# A nanobody against a BlaI/MecI/CopY family regulator

The binder covers a surface of this Saprospirales transcriptional regulator that runs from a pair of strands, across adjoining loops and helices, toward the N terminus. All structures and binding effects here are computed estimates, untested by experiment.

Target sequence: MNQRLTSVEEEIMHHIWDMKECTVREIINKMGDPDTPHSTVSSVVRILEKKGFVDHKAYGRTHLYFPVIERDYYLLDYLENLEEDFFKGSTRELVSFLIREEKLSMDDLREIMNLINKSDEK

Starting nanobody: QVQLQESGGGLVQPGGSLRLSCAASGSTFSYNAMGWYRQTPGNQRELVATILGDDRIVYADSLKGRFTISRENAENTVYLQMNSLKPEDTAIYYCKYTLLGRFGRAQQYWGQGTQVTVSS

This is the structural model for those sequences.
């Protein structure tokens, strides 16, 4: 299983996805450790920019950052890699695994079927 | 492999209009973001506008209202309509496309740039 962002990068990226547009100070305010230095967060955000996950525009004397790779695309890529590596590239095999390992209950299946029926009714 | 080519730049009088286009050659990839940036000598590239994967548009605040970004996904082409042009809009304009590659690695592509000159 491959992770391309570090744990800190993913944590900060989740805050950026949640806020849609944000400054470094706003990210610090959202982090679980309020003692995290501004320079540490600023450095990680610039790494995310170099990696192509975020971009910025001018915002007074600072930058307003926004994501250029959306959370759903990142999640889907992660799942596709996991499916390819461990499930023969098959979403069906992944779902079968979850059922066999009791990670997906009958109530879950019932709710999923209900969502599918509502989507078809529009 | 992926090559971006800007076009539509040139010389225009103040108050005039130009439409820039940028197309990706040899590819039908679905890009997560398509945008425009500009650069004057001695300065860093700055955002002009970008269209994101969820169709949100981000403009530089000072340019909102005069410039309009749009895209044609069938041809992987992004456009920048520039109206009410001013001498300070003189710059090299670059397109940038971003997509998420395999294994969570974003890929960024830049065009070669097109010169826009606003002068009488």

Numbering is sequential along each chain, not by an antibody scheme. Each round edits the template, meaning the best design so far.

## The strand face and the base of CDR3

Round 1 makes Leu99Val in CDR3, where leucine only grazes target Ile69. The prediction flags no real change in affinity. Valine grazes Ile69 too, suggesting a peripheral position.

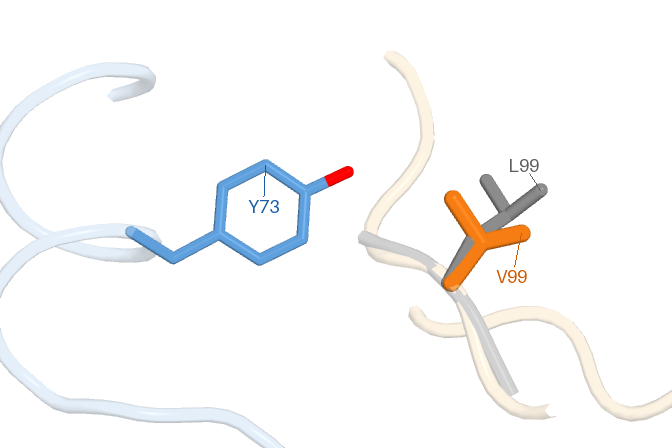
Leu99Val near target Tyr73, with the old side chain gray, the new one orange and target residues blue. These views use one predicted model apiece and draw its polar contacts as dashes; some don't hold up in repeat predictions, and the text doesn't count them.

Round 2 makes Thr50Ser in CDR2, where threonine rests against target Phe66. For predicted binding, the edit is neutral. Serine, a methyl group smaller, has no steady contact, and binder Leu52 leaves target Val68. A new hydrogen bond from the backbone of binder Tyr31 to target Tyr73 may compensate.

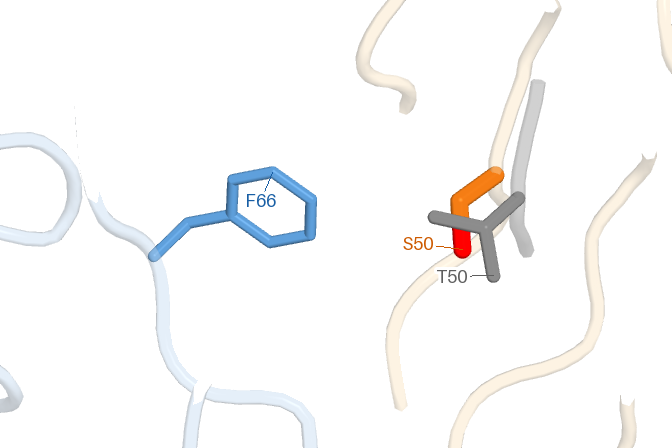
Thr50Ser beside target Phe66.

Round 3 makes Thr98Trp, replacing a CDR3 residue that packs against target Ile69. The modelled complex is likely tighter, and this design becomes the template. Tryptophan lies across target Gly52, Asp55 and Val68. Its broad ring probably buries enough surface to outweigh the lost salt bridge between binder Lys96 and Asp55.

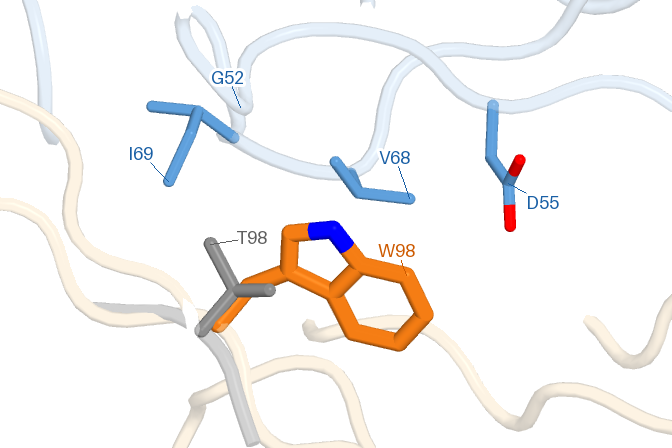
Thr98Trp with target Gly52, Asp55, Val68 and Ile69.

## The CDR loops around target Phe66 and Tyr73

Round 4 combines Phe29Leu, Leu100Asn, Gly101Asp and Gln108His. Phe29 has no steady contact, Leu100 nestles against target Phe53, Ile69, Tyr73 and Tyr74, and Gly101 brushes Asp77. Gln108 touches target Gly52 and hydrogen-bonds to the Lys50 backbone. Expected binding is greatly diminished, and no reliable bound arrangement emerges. A polar residue in a hydrophobic patch and an acid beside Asp77 are plausible causes, though neither is isolated.

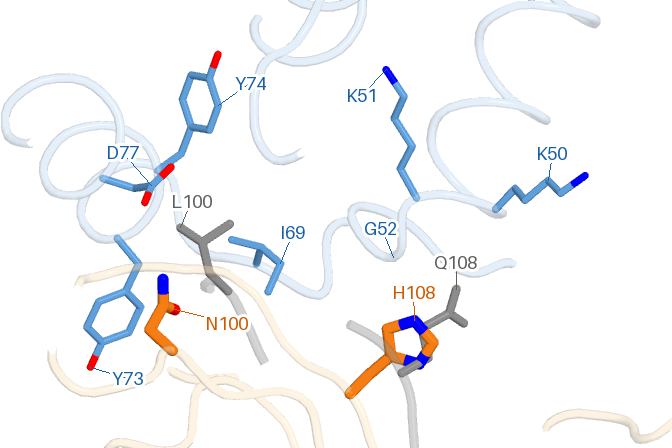
Leu100Asn and Gln108His with target residues including Lys50, Gly52, Ile69, Tyr73 and Tyr74.

Round 5 makes Ser30Ile at a CDR1 position without lasting target contact. The forecast is essentially unchanged affinity. Isoleucine finds no partner either, so its added bulk probably goes unused, though binder Arg105 now meets target Gln3.

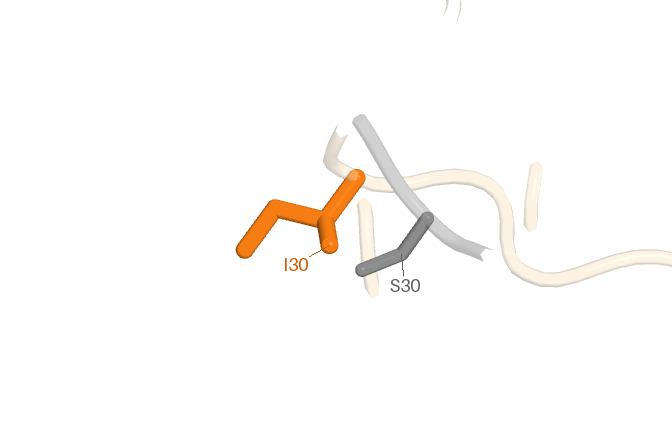
Ser30Ile, with no target residue near enough to draw.

Round 6 combines Leu52Trp, Asp54Asn, Gly104Gln and Ala106Arg. Leu52 touches target Phe66, Asp54 sits near the like-charged Glu70, and the Gly104 backbone hydrogen-bonds to Asp77. Ala106 fits against target Gly52, Phe53 and Ile69. As far as predicted binding goes, the set is severely detrimental. The binder cannot be placed with confidence, perhaps because three enlarged residues crowd the interface.

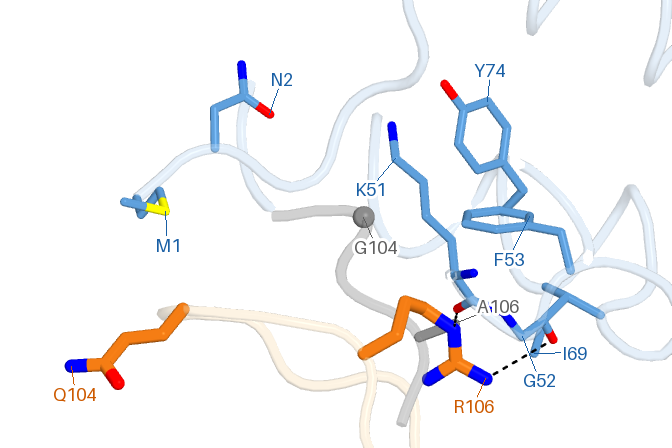
Ala106Arg and Gly104Gln with target residues including Lys51, Gly52, Phe53, Ile69 and Tyr74.

Round 7 combines Tyr31Leu, Val58Trp, Gly101Asn and Gln107Asn. Tyr31 packs on target Tyr73, Val58 on Lys57 and Phe66, while Gly101 skims Asp77 and Gln107 has no steady partner. The computed complex is likely looser. Leu31, Asn101 and Asn107 behave much like their predecessors, but Trp58 trades target Lys57 for a hydrogen bond to Glu21. Binder Leu52, Arg56 and Trp98 lose packing on target Phe66, Lys20 and Asp55 respectively. Despite new contacts with target Glu70 and Tyr73, the large ring may unseat CDR2, though it is not tested alone.

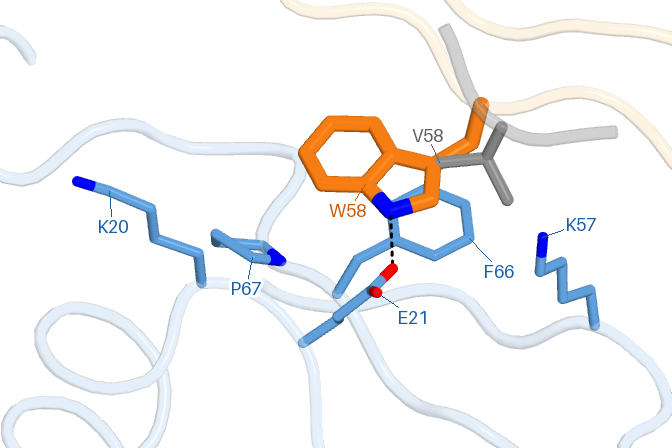
Val58Trp with target Lys20, Glu21, Lys57, Phe66 and Pro67.

Round 8 makes Leu52Tyr alone, at the leucine lying against target Phe66. Binding is expected to fall sharply, and the model finds no dependable placement. A rigid aromatic ring probably does not fit here, which could also account for round 6.

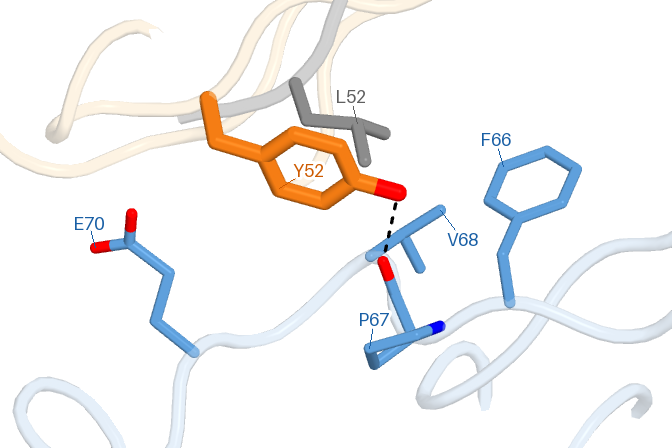
Leu52Tyr with target Phe66, Pro67, Val68 and Glu70.

## The CDR3 tip and the target's N terminus

Round 9 makes Arg105Val, where arginine lightly touches target Asn2 and Gln3. Predicted affinity stays level. Valine packs against both, suggesting that neither arginine's charge nor a closer nonpolar contact matters much.

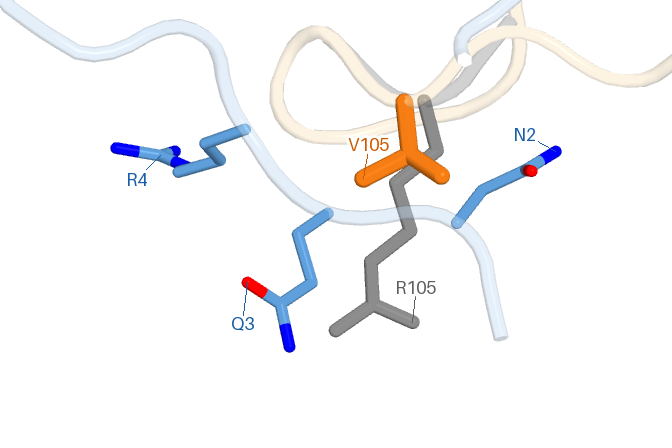
Arg105Val with target Asn2, Gln3 and Arg4.

Round 10 combines Gly53Lys, Leu99Ile, Phe103Leu and Arg105Asn. Gly53, Leu99 and Arg105 graze target Glu70, Ile69 and the N terminus respectively, while Phe103 packs on Asn81 and bonds through its backbone to Asp77. The set is neutral for modelled binding. Leu103 keeps both contacts, Ile99 stays marginal, Lys53 reaches target Tyr73 and Asn105 meets Asn2. These gains may offset losses elsewhere, including binder Arg102's salt bridge to target Glu84 and binder Leu52's contact with Phe66.

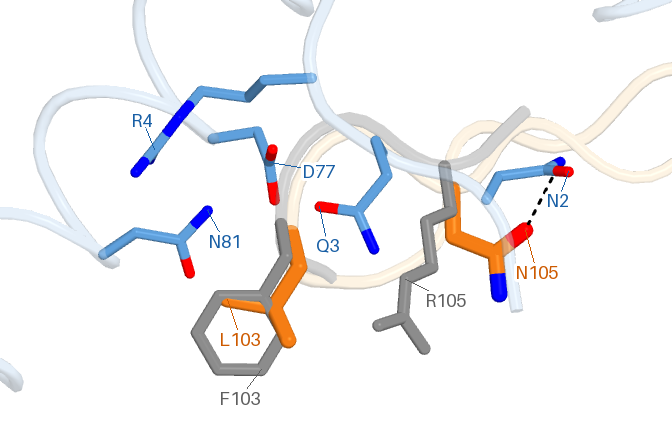
Phe103Leu and Arg105Asn with target Asn2, Gln3, Arg4, Asp77 and Asn81.

Round 11 combines Phe29Met, Ala33Gly, Val58Ile and Leu99Trp. Phe29 is free of the target, Ala33 packs on its Val68, Val58 on Lys57 and Phe66, and Leu99 brushes Ile69. The predicted complex is weaker than the template's. Ile58 adds target Glu21, Met29 and Trp99 add nothing, and Gly33 scarcely reaches Val68. Losing alanine's methyl group may cost packing and rigidity, but the cause remains unresolved.

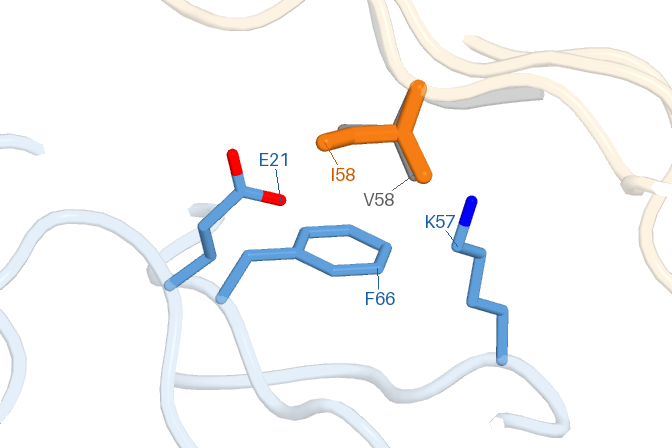
Val58Ile with target Glu21, Lys57 and Phe66.

Round 12 makes Phe103Ala, removing the ring that rests on target Asn81 from a residue whose backbone bonds to Asp77. The model expects unaltered binding. Alanine keeps only glancing contacts, while binder Asn32 and the Leu100 backbone gain hydrogen bonds to target Tyr73. The ring appears dispensable in this template.

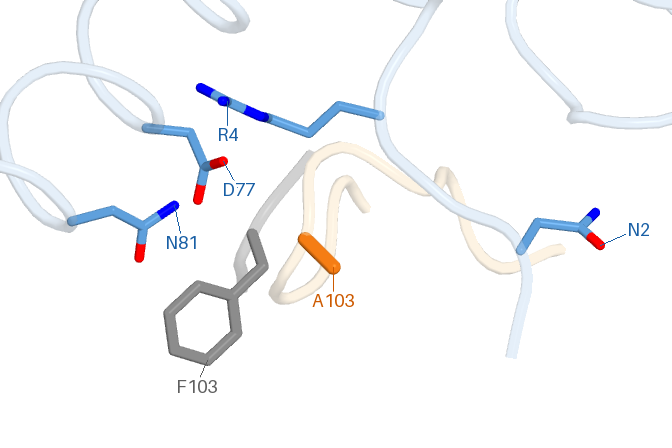
Phe103Ala with target Asn2, Arg4, Asp77 and Asn81.

## Target Glu70 and the center of the interface

Round 13 combines Asp54Asn, Val58Ile, Leu100Arg and Arg105Asn. Asp54 faces target Glu70, Val58 touches Lys57 and Phe66, Leu100 covers the patch around Ile69 and Tyr73, and Arg105 grazes Asn2 and Gln3. The prediction flags an affinity gain, and all four edits enter the template.

Asn54 packs on target Glu70 with a backbone hydrogen bond, and Arg100 forms a salt bridge to it while still touching Tyr73. Ile58 keeps valine's partners, and Asn105 bonds to the target's Gln3 backbone. Binder Lys96 regains target Asp55 and binder Ala106 bonds backbone to backbone with Lys51, although binder Tyr31, Ala33 and Leu52 lose packing. Turning repulsion at Glu70 into attraction is a likely explanation, but no single edit can take the credit.

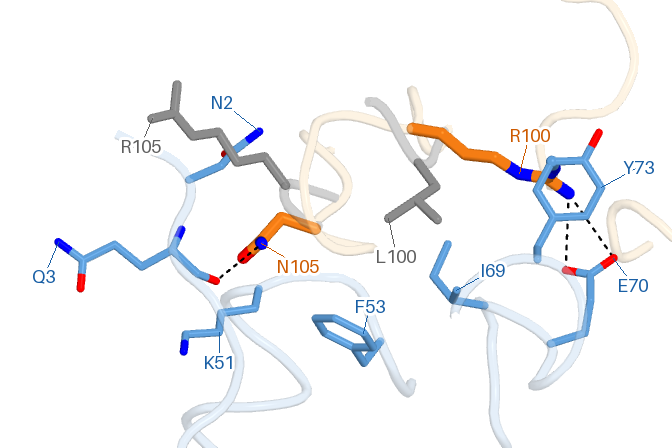
Leu100Arg and Arg105Asn with target residues including Asn2, Gln3, Ile69, Glu70 and Tyr73.

Round 14 makes Trp98Thr, reverting the residue that spans target Gly52, Asp55 and Val68. For computed binding, this is strongly detrimental. Threonine retains only Val68, and binder Arg102 and Phe103 lose contacts with target Asn81, Gln3 and Arg4. Together with round 3, this suggests that tryptophan both buries surface and helps seat CDR3.

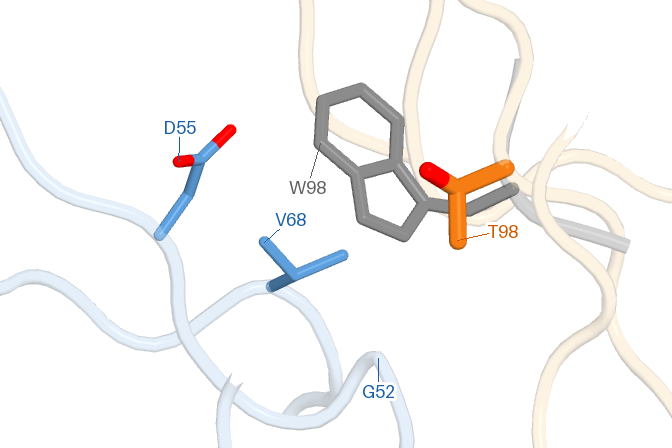
Trp98Thr with target Gly52, Asp55 and Val68.

Round 15 combines Phe29Tyr, Leu52Phe, Arg100Asn and Gly104Ala. Phe29 has no steady partner, Leu52 skims target Phe66, Pro67 and Val68, Arg100 holds Glu70 and Tyr73, and Gly104 bonds to Asp77. The modelled complex is likely far looser, with no convincing binding geometry. Another aromatic at 52 echoes round 8, though losing arginine's charge or glycine's flexibility could contribute.

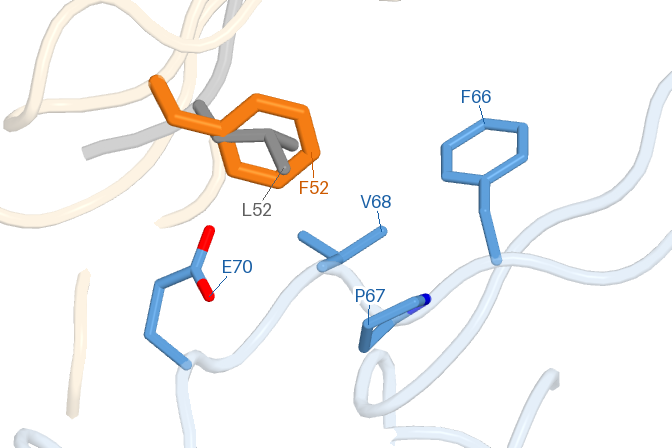
Leu52Phe with target Phe66, Pro67, Val68 and Glu70.

Round 16 combines Ile58Val, Tyr59Gln, Arg100Pro and Gly104Asp. Ile58 packs on target Lys57 and Phe66, the backbones of Tyr59 and Gly104 bond to Lys57 and Asp77 respectively, and Arg100 pairs with Glu70. Expected binding is diminished. Val58 and Gln59 preserve their contacts, but Pro100 packs on target Ile69 and Tyr73 without a salt bridge, and Asp104 loses the Asp77 bond. The CDR3 edits are therefore the likelier causes.

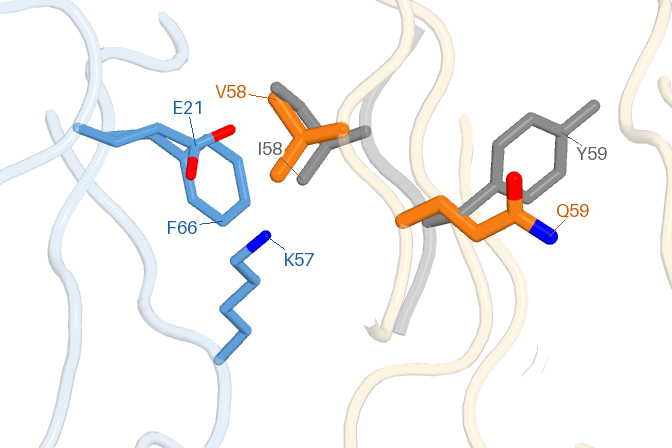
Ile58Val and Tyr59Gln with target Glu21, Lys57 and Phe66.

Round 17 makes Phe29Ser at a CDR1 position with no steady contact. No appreciable affinity change is predicted. Serine also stays clear of the target, while the backbone of binder Gly53 gains a bond to Glu70. Position 29 thus seems an unlikely source of the losses in rounds 4, 11 and 15.

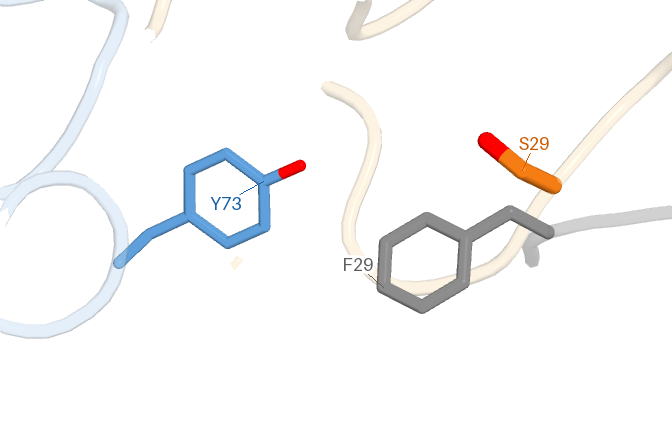
Phe29Ser near target Tyr73.

## The interface as a whole

The best design is that of round 13, carrying Asp54Asn, Val58Ile, Thr98Trp, Leu100Arg and Arg105Asn. It is predicted to bind far better than the start, with moderate confidence in the modelled interface.

Final nanobody: QVQLQESGGGLVQPGGSLRLSCAASGSTFSYNAMGWYRQTPGNQRELVATILGNDRIIYADSLKGRFTISRENAENTVYLQMNSLKPEDTAIYYCKYWLRGRFGNAQQYWGQGTQVTVSS

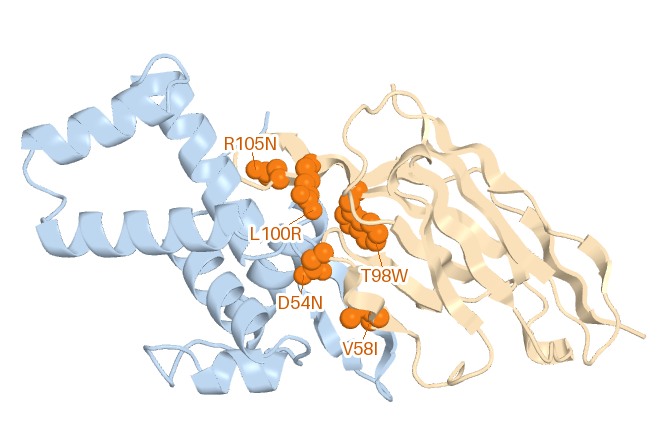
The final complex, with the target pale blue, the binder pale orange and side chains differing from the start as orange spheres.

Most clearly, the predictions favor tryptophan at binder position 98, covering target Gly52, Asp55 and Val68. Around target Glu70 they favor neutral Asn54 with positive Arg100, supported only as part of a set. The favored design also keeps an aliphatic residue at 58 against target Lys57 and Phe66, Gly104 bonded to Asp77, and a small Ala106 against Gly52. It retains salt bridges from binder Asp61, Lys96 and Arg102 to target Lys57, Asp55 and Asp85 respectively, none probed directly.

Binder positions 29, 30, 50, 99, 103 and 105 tolerate the single edits tried. The predictions argue against an aromatic at 52 or a return to threonine at 98 and, less certainly, against tryptophan at 58, asparagine or proline at 100, and any side chain at 104.